Researcher: The target is a MORN repeat variant from Avibacterium.

Target sequence: MKKWLIIPAVLSLSSCTYLTCLDNFDGAVLPQCQKQQQQQPQEITSIDQVPEENRRIPKFKIEGEKDGPYITKAGNGRTLKTILKNGYFDQYVDIYHPNGKLHSHTPVKMGVPEGWSTGYTEQGKLRTKALYEKGRIIRAQLYNEKGEMIKELK

Starting binder: MSKKEEKILKEVIKLYFLASDAGFFPIIMLFYAKQIIKIIKKYKKKSSKSILDGMLGEFKFFKNSDDKEYNKELKKLIKEAEKLKKELDK

The predicted pose of the binder on its target:
């Protein structure tokens, strides 16, 4: 059984059935792809059901850059802003959509997320929140376009 | 690629960006990126090159980490994606 069939709900509450149908593209036979059902595999309801390797954020280091304010742009048009200290992200990591609106804000201490992160759509609407403790997600929230929380894992 | 298969690809891409929106889930983003490559590799639609570029660009910030398994898998994913981009140009 592939680990991705037990997909953390923090990233998508409906993803399990969809990913199972992708296995059927590779010749695997799974009945839920033909019925378009959302109950297979079982959806997670608690953050403790997320595999440990999917809850931790690796500690990243940017090589060859000076300490202080750091701005860089990805090939997908997103911009990252942070404070570098010894190559690690420090204080915060802010990512912006190509249209210049905030994509996400993550508090960090020397490369380790700590506190509430927030994620936003290109329209500036709150989409996700995640609570980090020592670089490990311990709570996650998903919001709809009306600004209502539709899922929480704790 | 059929309309159903195209819908599935769009949903996996949506899940990838949802992972990105949750504040640096690179391991889970890597997991979904592998699925996207697997689909594109099977169906080889030329329009998928832009998906590969966007996906690879997302990992620019997350290439060097203290997680050796993540680093290894990301290097492998980058190599596969670059090779697939060249194949799509043929």
């Amino acid at each position: 059984m592939k680990k991705w069939l037990i997909i953390p709900a923090v990233l998508s509450l409906s993803s399990c059935t969809y990913l199972t149908c992708l296995d059927n593209f590779d010749g695997a036979v799974l009945p839920q792809c033909q019925k378009q059902q959302q109950q297979q595999p079982q959806e997670i309801t608690s953050i403790d059901q997320v595999p440990e390797e999917n809850r931790r954020i690796p500690k990243f280091k940017i090589e060859g850059e000076k300490d202080g304010p750091y701005i860089t742009k990805a090939g997908n048009g997103r911009t990252l802003k942070t404070i570098l200290k010894n190559g690690y992200f420090d204080q915060y990591v802010d990512i912006y959509h190509p249209n210049g609106k905030l994509h996400s804000h993550t508090p960090v201490k020397m490369g380790v997320p700590e506190g509430w992160s927030t994620g936003y759509t290109e329209q500036g609407k709150l989409r996700t929140k995640a609570l980090y403790e020592k670089g490990r997600i311990i709570r996650a929230q998903l919001y709809n376009e009306k600004g209502e929380m539709i899922k929480e894992l704790k | 690629m059929s309309k159903k298969e195209e819908k599935i690809l769009k949903e996996v891409i949506k899940l990838y960006f949802l992972a990105s929106d949750a504040g640096f889930f690179p391991i889970i983003m890597l997991f979904y990126a592998k699925q996207i490559i697997k689909i594109i590799k099977k169906y080889k639609k030329k329009s998928s090159k832009s998906i590969l570029d966007g996906m690879l660009g997302e990992f620019k910030f997350f290439k060097n980490s203290d997680d050796k398994e993540y680093n290894k898998e990301l290097k492998k994913l980058i190599k596969e994606a670059e090779k697939l981009k060249k194949e799509l140009d043929k």

Every structure and binding effect discussed here is computed, not measured.

The first candidate changes the binder by K10H and F24L. Lys10 has no stable contact, and Phe24 rests against target Val93 and Thr106. Stronger binder, weaker binder, or no change?

Modeller: No change is predicted, so the start remains the parent sequence. Leu24 keeps only target Thr106, suggesting a smaller hydrophobic residue suffices.

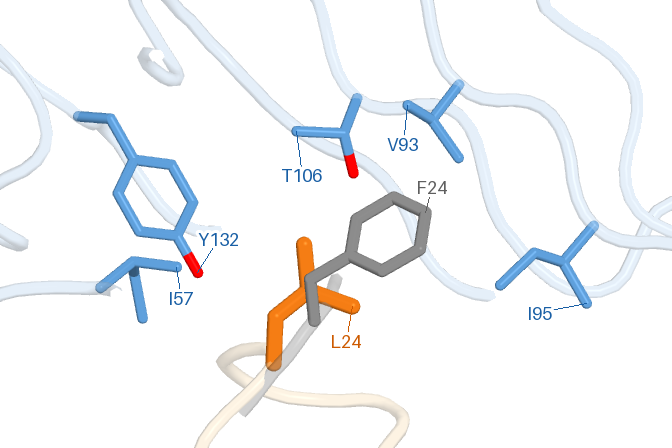
F24L, old side chain gray and new orange, with target Val93 and Thr106 in blue. Throughout, dashed lines are the polar contacts of just the one model drawn; a bond that most other predictions lack is treated as absent in the text.

Researcher: Glu58 hydrogen-bonds to target Asn76 and salt-bridges Arg78; Phe61 covers target Thr72, Lys73, Ala74 and Leu80. How would E58D with F61L affect the interaction?

Modeller: It is predicted to strengthen, and both changes enter the parent sequence. Asp58 keeps the salt bridge and bonds to target Gly75's backbone, while Leu61 loses only Lys73. The shorter acid may fit better, though neither change is isolated.

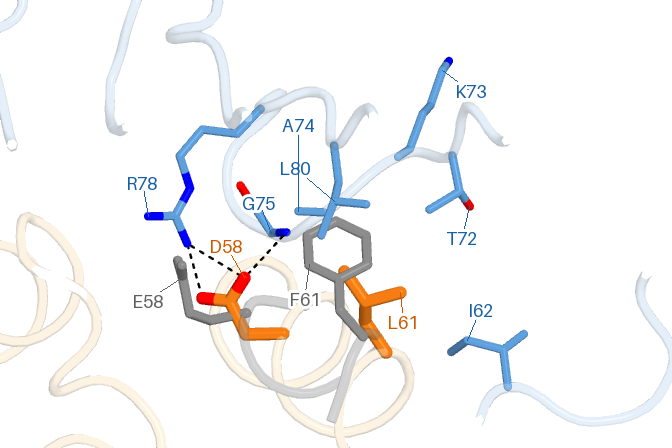
F61L and E58D with target Thr72, Gly75, Arg78 and Leu80.

Researcher: Leu30 contacts target Trp4, Tyr32 grazes target Ile7 and Leu11, and Asp58 holds that salt bridge. Would L30F, Y32F and D58S hurt the grip?

Modeller: Yes, predicted binding weakens greatly, with no reliable placement. Losing the charge opposite target Arg78 is one plausible cause.

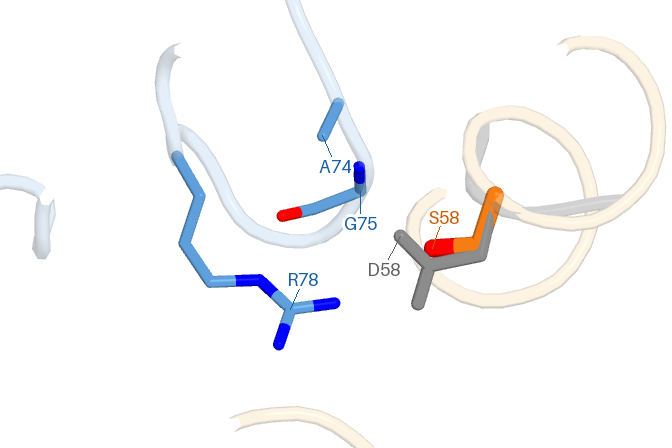
D58S, overlaid on the earlier pose, with target Gly75 and Arg78.

Researcher: Phe62 lies against target Phe60 and Phe89, and Asp67 against target Pro58. Gain, loss or no change from F62Y with D67E?

Modeller: A large predicted loss, leaving the docking uncertain. Perhaps this binder loop cannot accommodate an added hydroxyl or a longer acid.

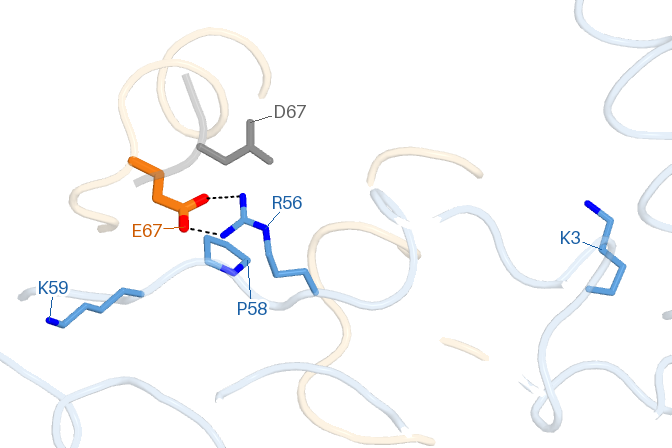
D67E with target Arg56, Pro58 and Lys59.

Researcher: Ala19 brushes target Leu11, Ile27 meets target Trp4, and Tyr70 meets target Trp4 and Phe60. A19V, I27M and Y70L: keep, cut, or indifferent?

Modeller: Cut; modelled binding worsens. The binder shifts, Val19 has no stable partner, Met27 grazes target Asn54, and Leu70 contacts target Pro58 and Phe60. Losing aromatic packing may contribute.

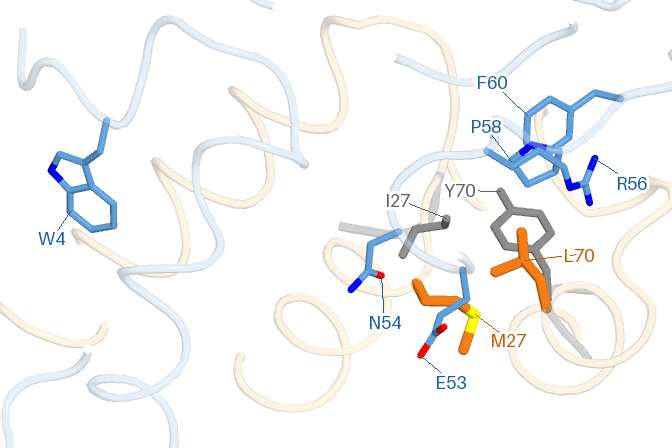
I27M and Y70L with target Trp4, Asn54, Pro58 and Phe60.

Researcher: Ile27 touches target Trp4, Phe62 touches target Phe60 and Phe89, and Glu69 salt-bridges target Lys3. Sort I27A, F62E and E69K together: stronger, weaker, or unchanged?

Modeller: Much weaker in the prediction, without a dependable pose. An acid among aromatic rings and a lysine facing another lysine could both be costly.

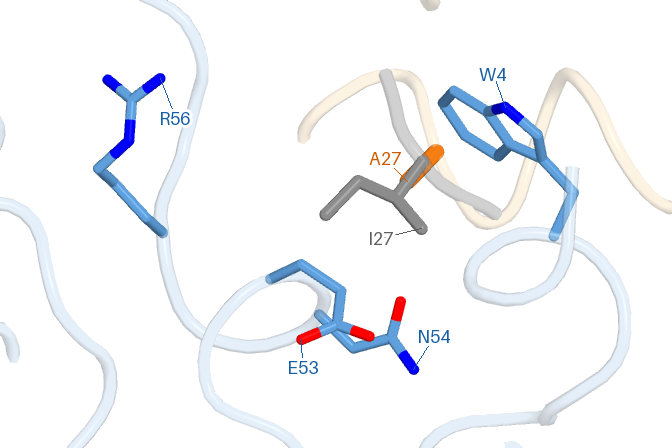
I27A, overlaid on the earlier pose, with target Trp4 and Asn54.

Researcher: Phe24 now contacts target Val10, Leu11, Ala130, Tyr132 and Ile137. Gln35 has no regular partner, and Glu73 touches target Trp4. What would F24L, Q35V and E73V do?

Modeller: Likely nothing to predicted binding, so the parent sequence stays. Leu24 retains only target Tyr132, Val73 disengages, and Val35 reaches target Leu22, possibly offsetting the losses.

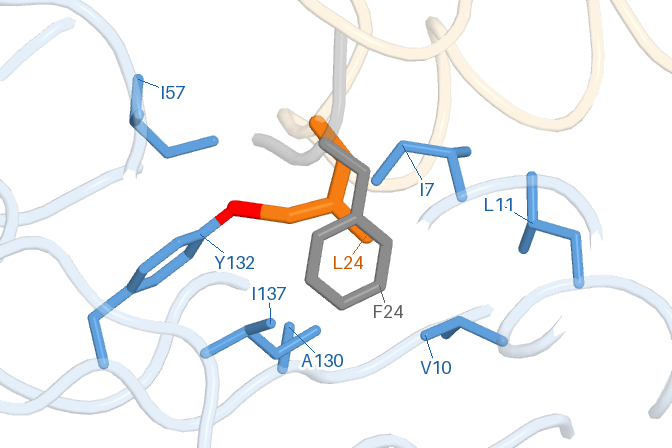
F24L with target Val10, Leu11, Tyr132 and Ile137.

Researcher: Leu15 lacks a stable contact, while Ile27 and Glu73 touch target Trp4. Would L15V, I27M and E73D loosen the grip?

Modeller: No, binding is expected to hold steady, and the parent sequence stands. In a shifted pose, Val15 brushes target Ser15, Met27 keeps target Trp4, and Asp73 loses it. Glu73's contact seems dispensable.

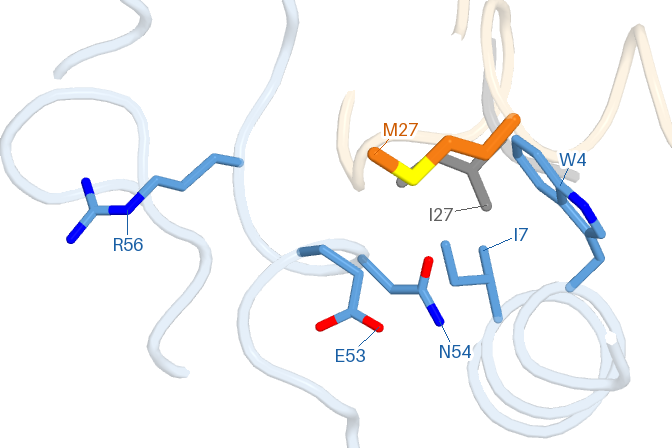
I27M with target Trp4 and Ile7.

Researcher: Leu18 leans on target Arg127, and Ala19 skims target Leu11. Gain, loss or no change from L18V with A19V?

Modeller: A computed loss. Both valines end up by target Pro8, Val18 only lightly, and binder Ala22 loses its backbone bond to target Tyr132. Valine branches close to the backbone, which may suit this helix poorly.

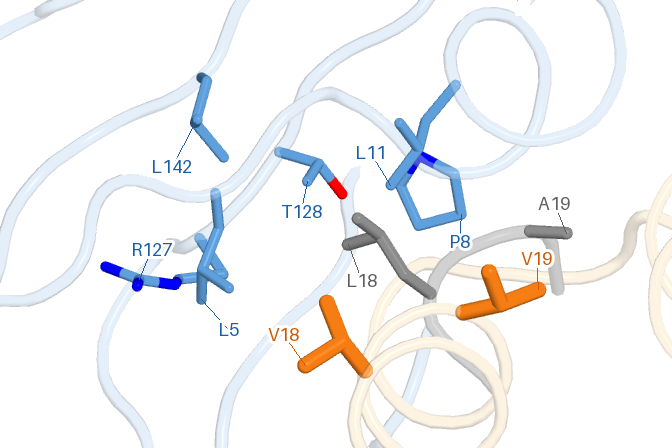
L18V and A19V with target Pro8, Leu11 and Arg127.

Researcher: Ile8 sits against target Leu22 and Phe25, and Ser65 against target Phe60. Your call on I8A with S65I?

Modeller: Cut; predicted binding worsens sharply, and no trustworthy pose emerges. Alanine may give up hydrophobic packing, or isoleucine may crowd the loop.

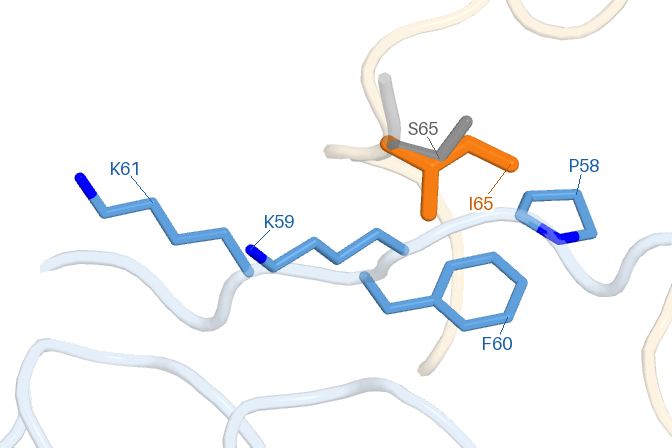
S65I, overlaid on the earlier pose, with target Lys59 and Phe60.

Researcher: Again Ser65 contacts target Phe60, and Glu73 target Trp4. Is S65F with E73M stronger, weaker, or unchanged?

Modeller: Far weaker, by prediction, with the placement unresolved. Other replacements for Glu73 are tolerated, so I suspect the bulk at binder position 65.

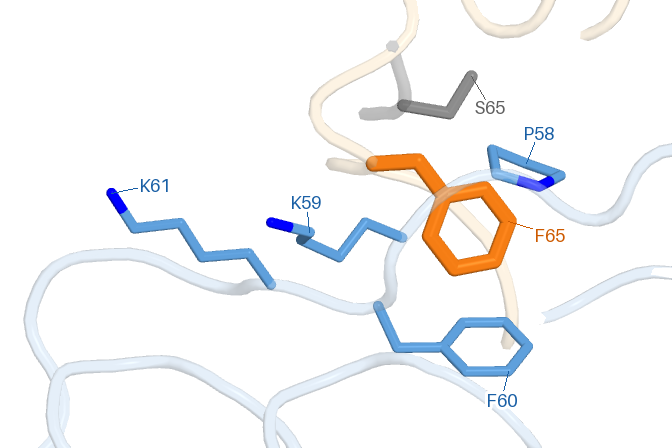
S65F with target Pro58, Phe60 and Lys61.

Researcher: Phe31 grazes target Trp4, and Tyr70 contacts target Trp4 and Phe60. How would F31T with Y70L alter the interaction?

Modeller: It would weaken in the model. The binder moves, Thr31 makes no lasting contact, and Leu70 meets target Pro58 and Phe60. A second setback involving Y70L hints that the ring matters, without isolating it.

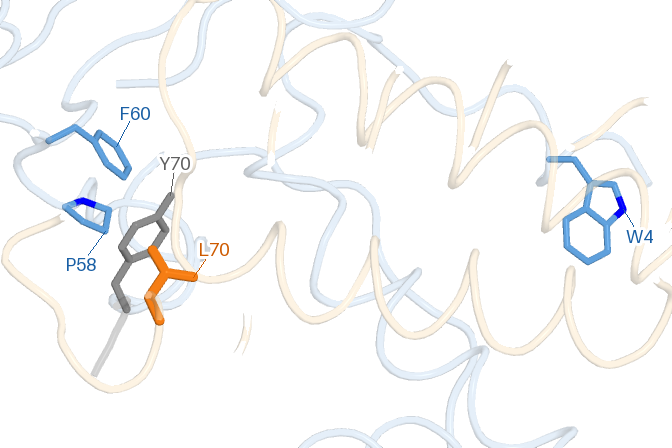
Y70L with target Trp4, Pro58 and Phe60.

Researcher: Ala22's backbone bonds to target Ser117 and Tyr132, Pro26 rests on target Phe60, and Gly54 skims target Gly75 and Asn76. Would A22E, P26K and G54N hurt?

Modeller: Yes, predicted binding weakens as the pose shifts. Asn54 contacts target Gly75, but Glu22 and Lys26 only brush target His103 and Pro58, respectively. Charged residues may be poor fits here.

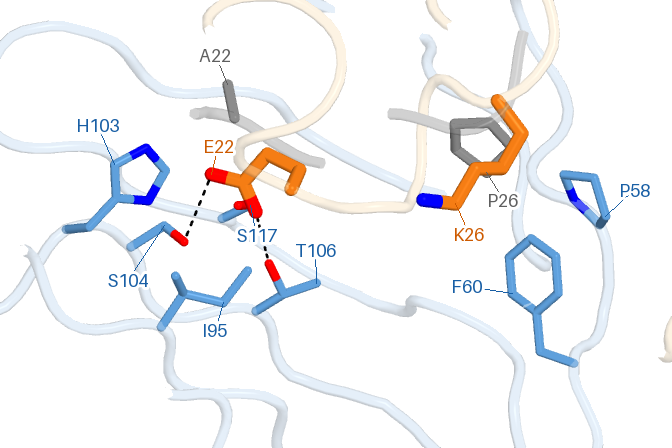
A22E and P26K, the old binder overlaid on the new pose, with target Pro58, Phe60 and His103.

Researcher: Lys42 salt-bridges target Asp26, and Leu61 contacts target Thr72, Ala74 and Leu80. Gain, loss or no change from K42F with L61M?

Modeller: A modelled loss. With the binder repositioned, Phe42 meets target Phe25 and Met61 loses target Thr72. The new packing may not repay the missing salt bridge.

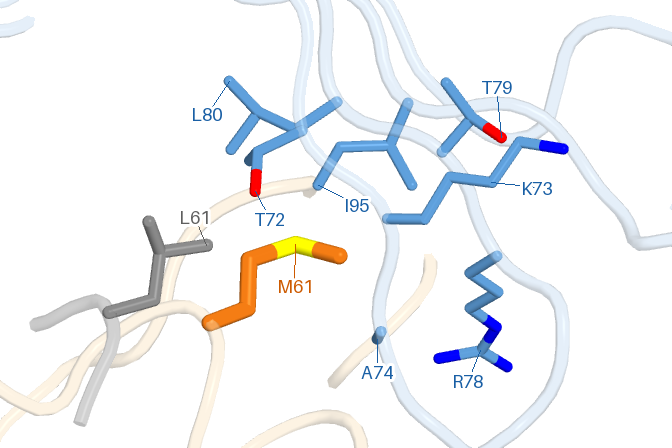
L61M with target Thr72, Ala74 and Leu80.

Researcher: Ala22 has its backbone bonds to target Ser117 and Tyr132, and Leu61 the contacts just described. A22F with L61F: keep, cut, or indifferent?

Modeller: Keep both in the parent sequence; predicted binding improves greatly. The pose shifts, and Phe22 lies against target Thr128, Ala140 and Gln141 while keeping the Tyr132 bond. The restored Phe61 adds target Arg78 and Thr79. Both rings probably bury more surface, though their contributions cannot be separated.

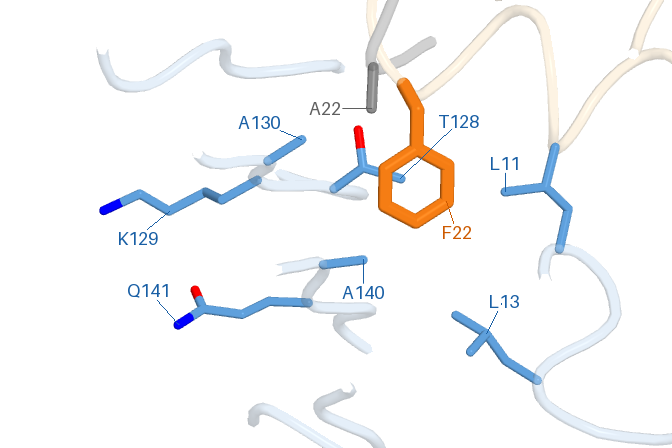
A22F with target Thr128, Ala140 and Gln141.

Researcher: Glu5 grazes target Phe25, Ile8 contacts target Leu22, and Asn64 hydrogen-bonds to target Lys61 and Glu63. Which bin for E5N, I8T and N64L: stronger, weaker, or unchanged?

Modeller: Much weaker, as computed, with no convincing pose. Leucine cannot make asparagine's side-chain hydrogen bonds, and threonine offers less hydrophobic surface; either could matter.

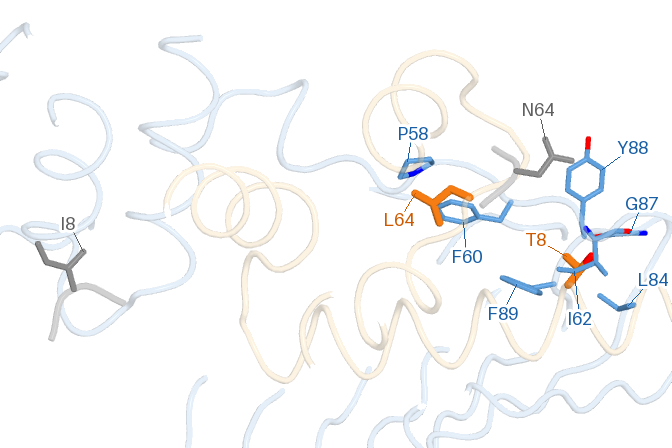
N64L and I8T, overlaid on the earlier pose, with target Phe60, Ile62 and Phe89.

Researcher: Leu18 now touches target Leu11, Phe22 covers target Thr128, Ala140 and Gln141, and Met29 has no stable partner. How would L18E, F22L and M29V affect binding?

Modeller: They are predicted to weaken it. Glu18 meets target Pro8 and Ala9, and Val29 stays unengaged. Leu22 keeps the backbone bond to target Tyr132 but loses the packing, consistent with a preference for the ring.

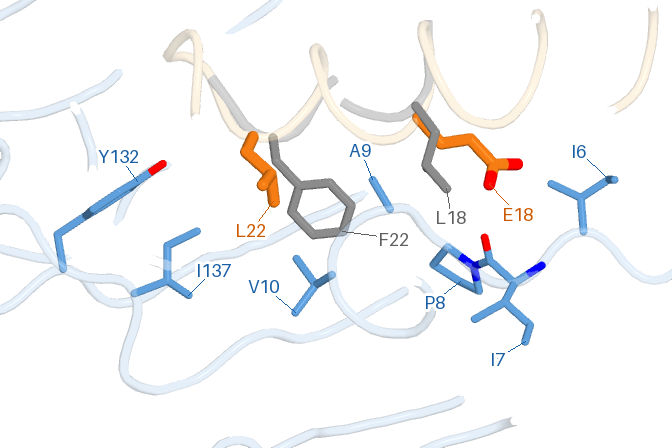
F22L and L18E with target Pro8, Ala9 and Tyr132.

Researcher: Asp21 hydrogen-bonds to target His103 and, through its backbone, Thr128. Phe25 contacts target Ile57, Tyr132 and Ile137, and Ile28 target Ile7. Would D21L, F25Y and I28P hurt the grip?

Modeller: No, the predicted grip improves, and this becomes the parent sequence. In a shifted pose, Leu21 keeps the backbone bond and nestles against target His103, Arg127 and Thr128. Tyr25 hydrogen-bonds to target Arg78 and touches Ile95, while Pro28 meets target Pro8. Added packing and the new hydroxyl may both help.

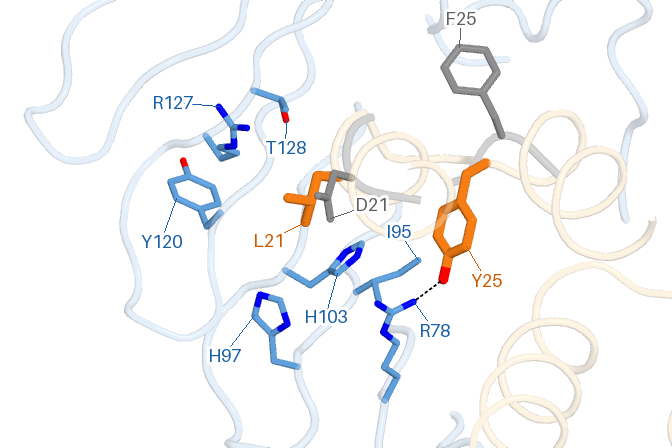
D21L and F25Y with target Arg78, Ile95, His103 and Thr128.

Researcher: Which design is best overall?

Modeller: That one, carrying D21L, A22F, F25Y, I28P and E58D. It is predicted to bind far better than the start, with a confidently modelled interface.

Final sequence: MSKKEEKILKEVIKLYFLASLFGFYPIPMLFYAKQIIKIIKKYKKKSSKSILDGMLGDFKFFKNSDDKEYNKELKKLIKEAEKLKKELDK

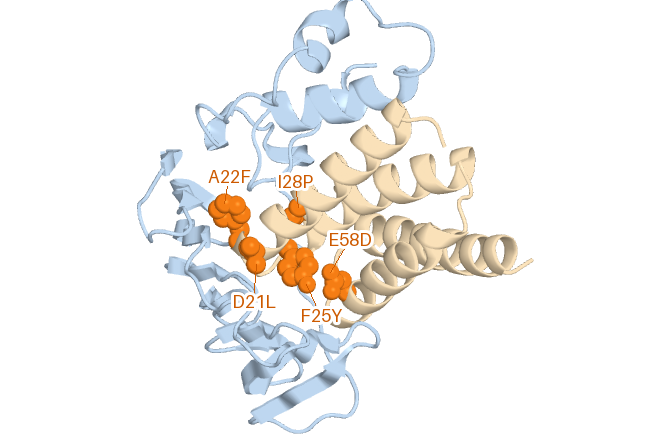
The final complex, target pale blue and binder pale orange, with side chains differing from the start as orange spheres.

Researcher: What does this target want from a binder?

Modeller: The changes come in groups, so individual preferences are inferences. The predictions favor hydrophobic bulk at binder Leu21 and Phe22, against the target strands around Thr128, with backbone hydrogen bonds preserved. Around target Arg78, they favor an acid at binder position 58, a hydrogen-bonding Tyr25 and a broad hydrophobic residue such as Phe61.

Along target Pro58 to Lys61, they favor keeping the binder's Pro26, aromatic Phe62 and Tyr70, hydrogen-bonding Asn64 and small Ser65. Binder Ile8 supplies hydrophobic contact with target Leu22, while binder positions 24 and 73 tolerate some variation.

Candidates are predicted to fare worse with charge at binder positions 22, 26 or 62, bulk at 65, valine at 19, smaller residues at 8 or 70, or no acid at 58.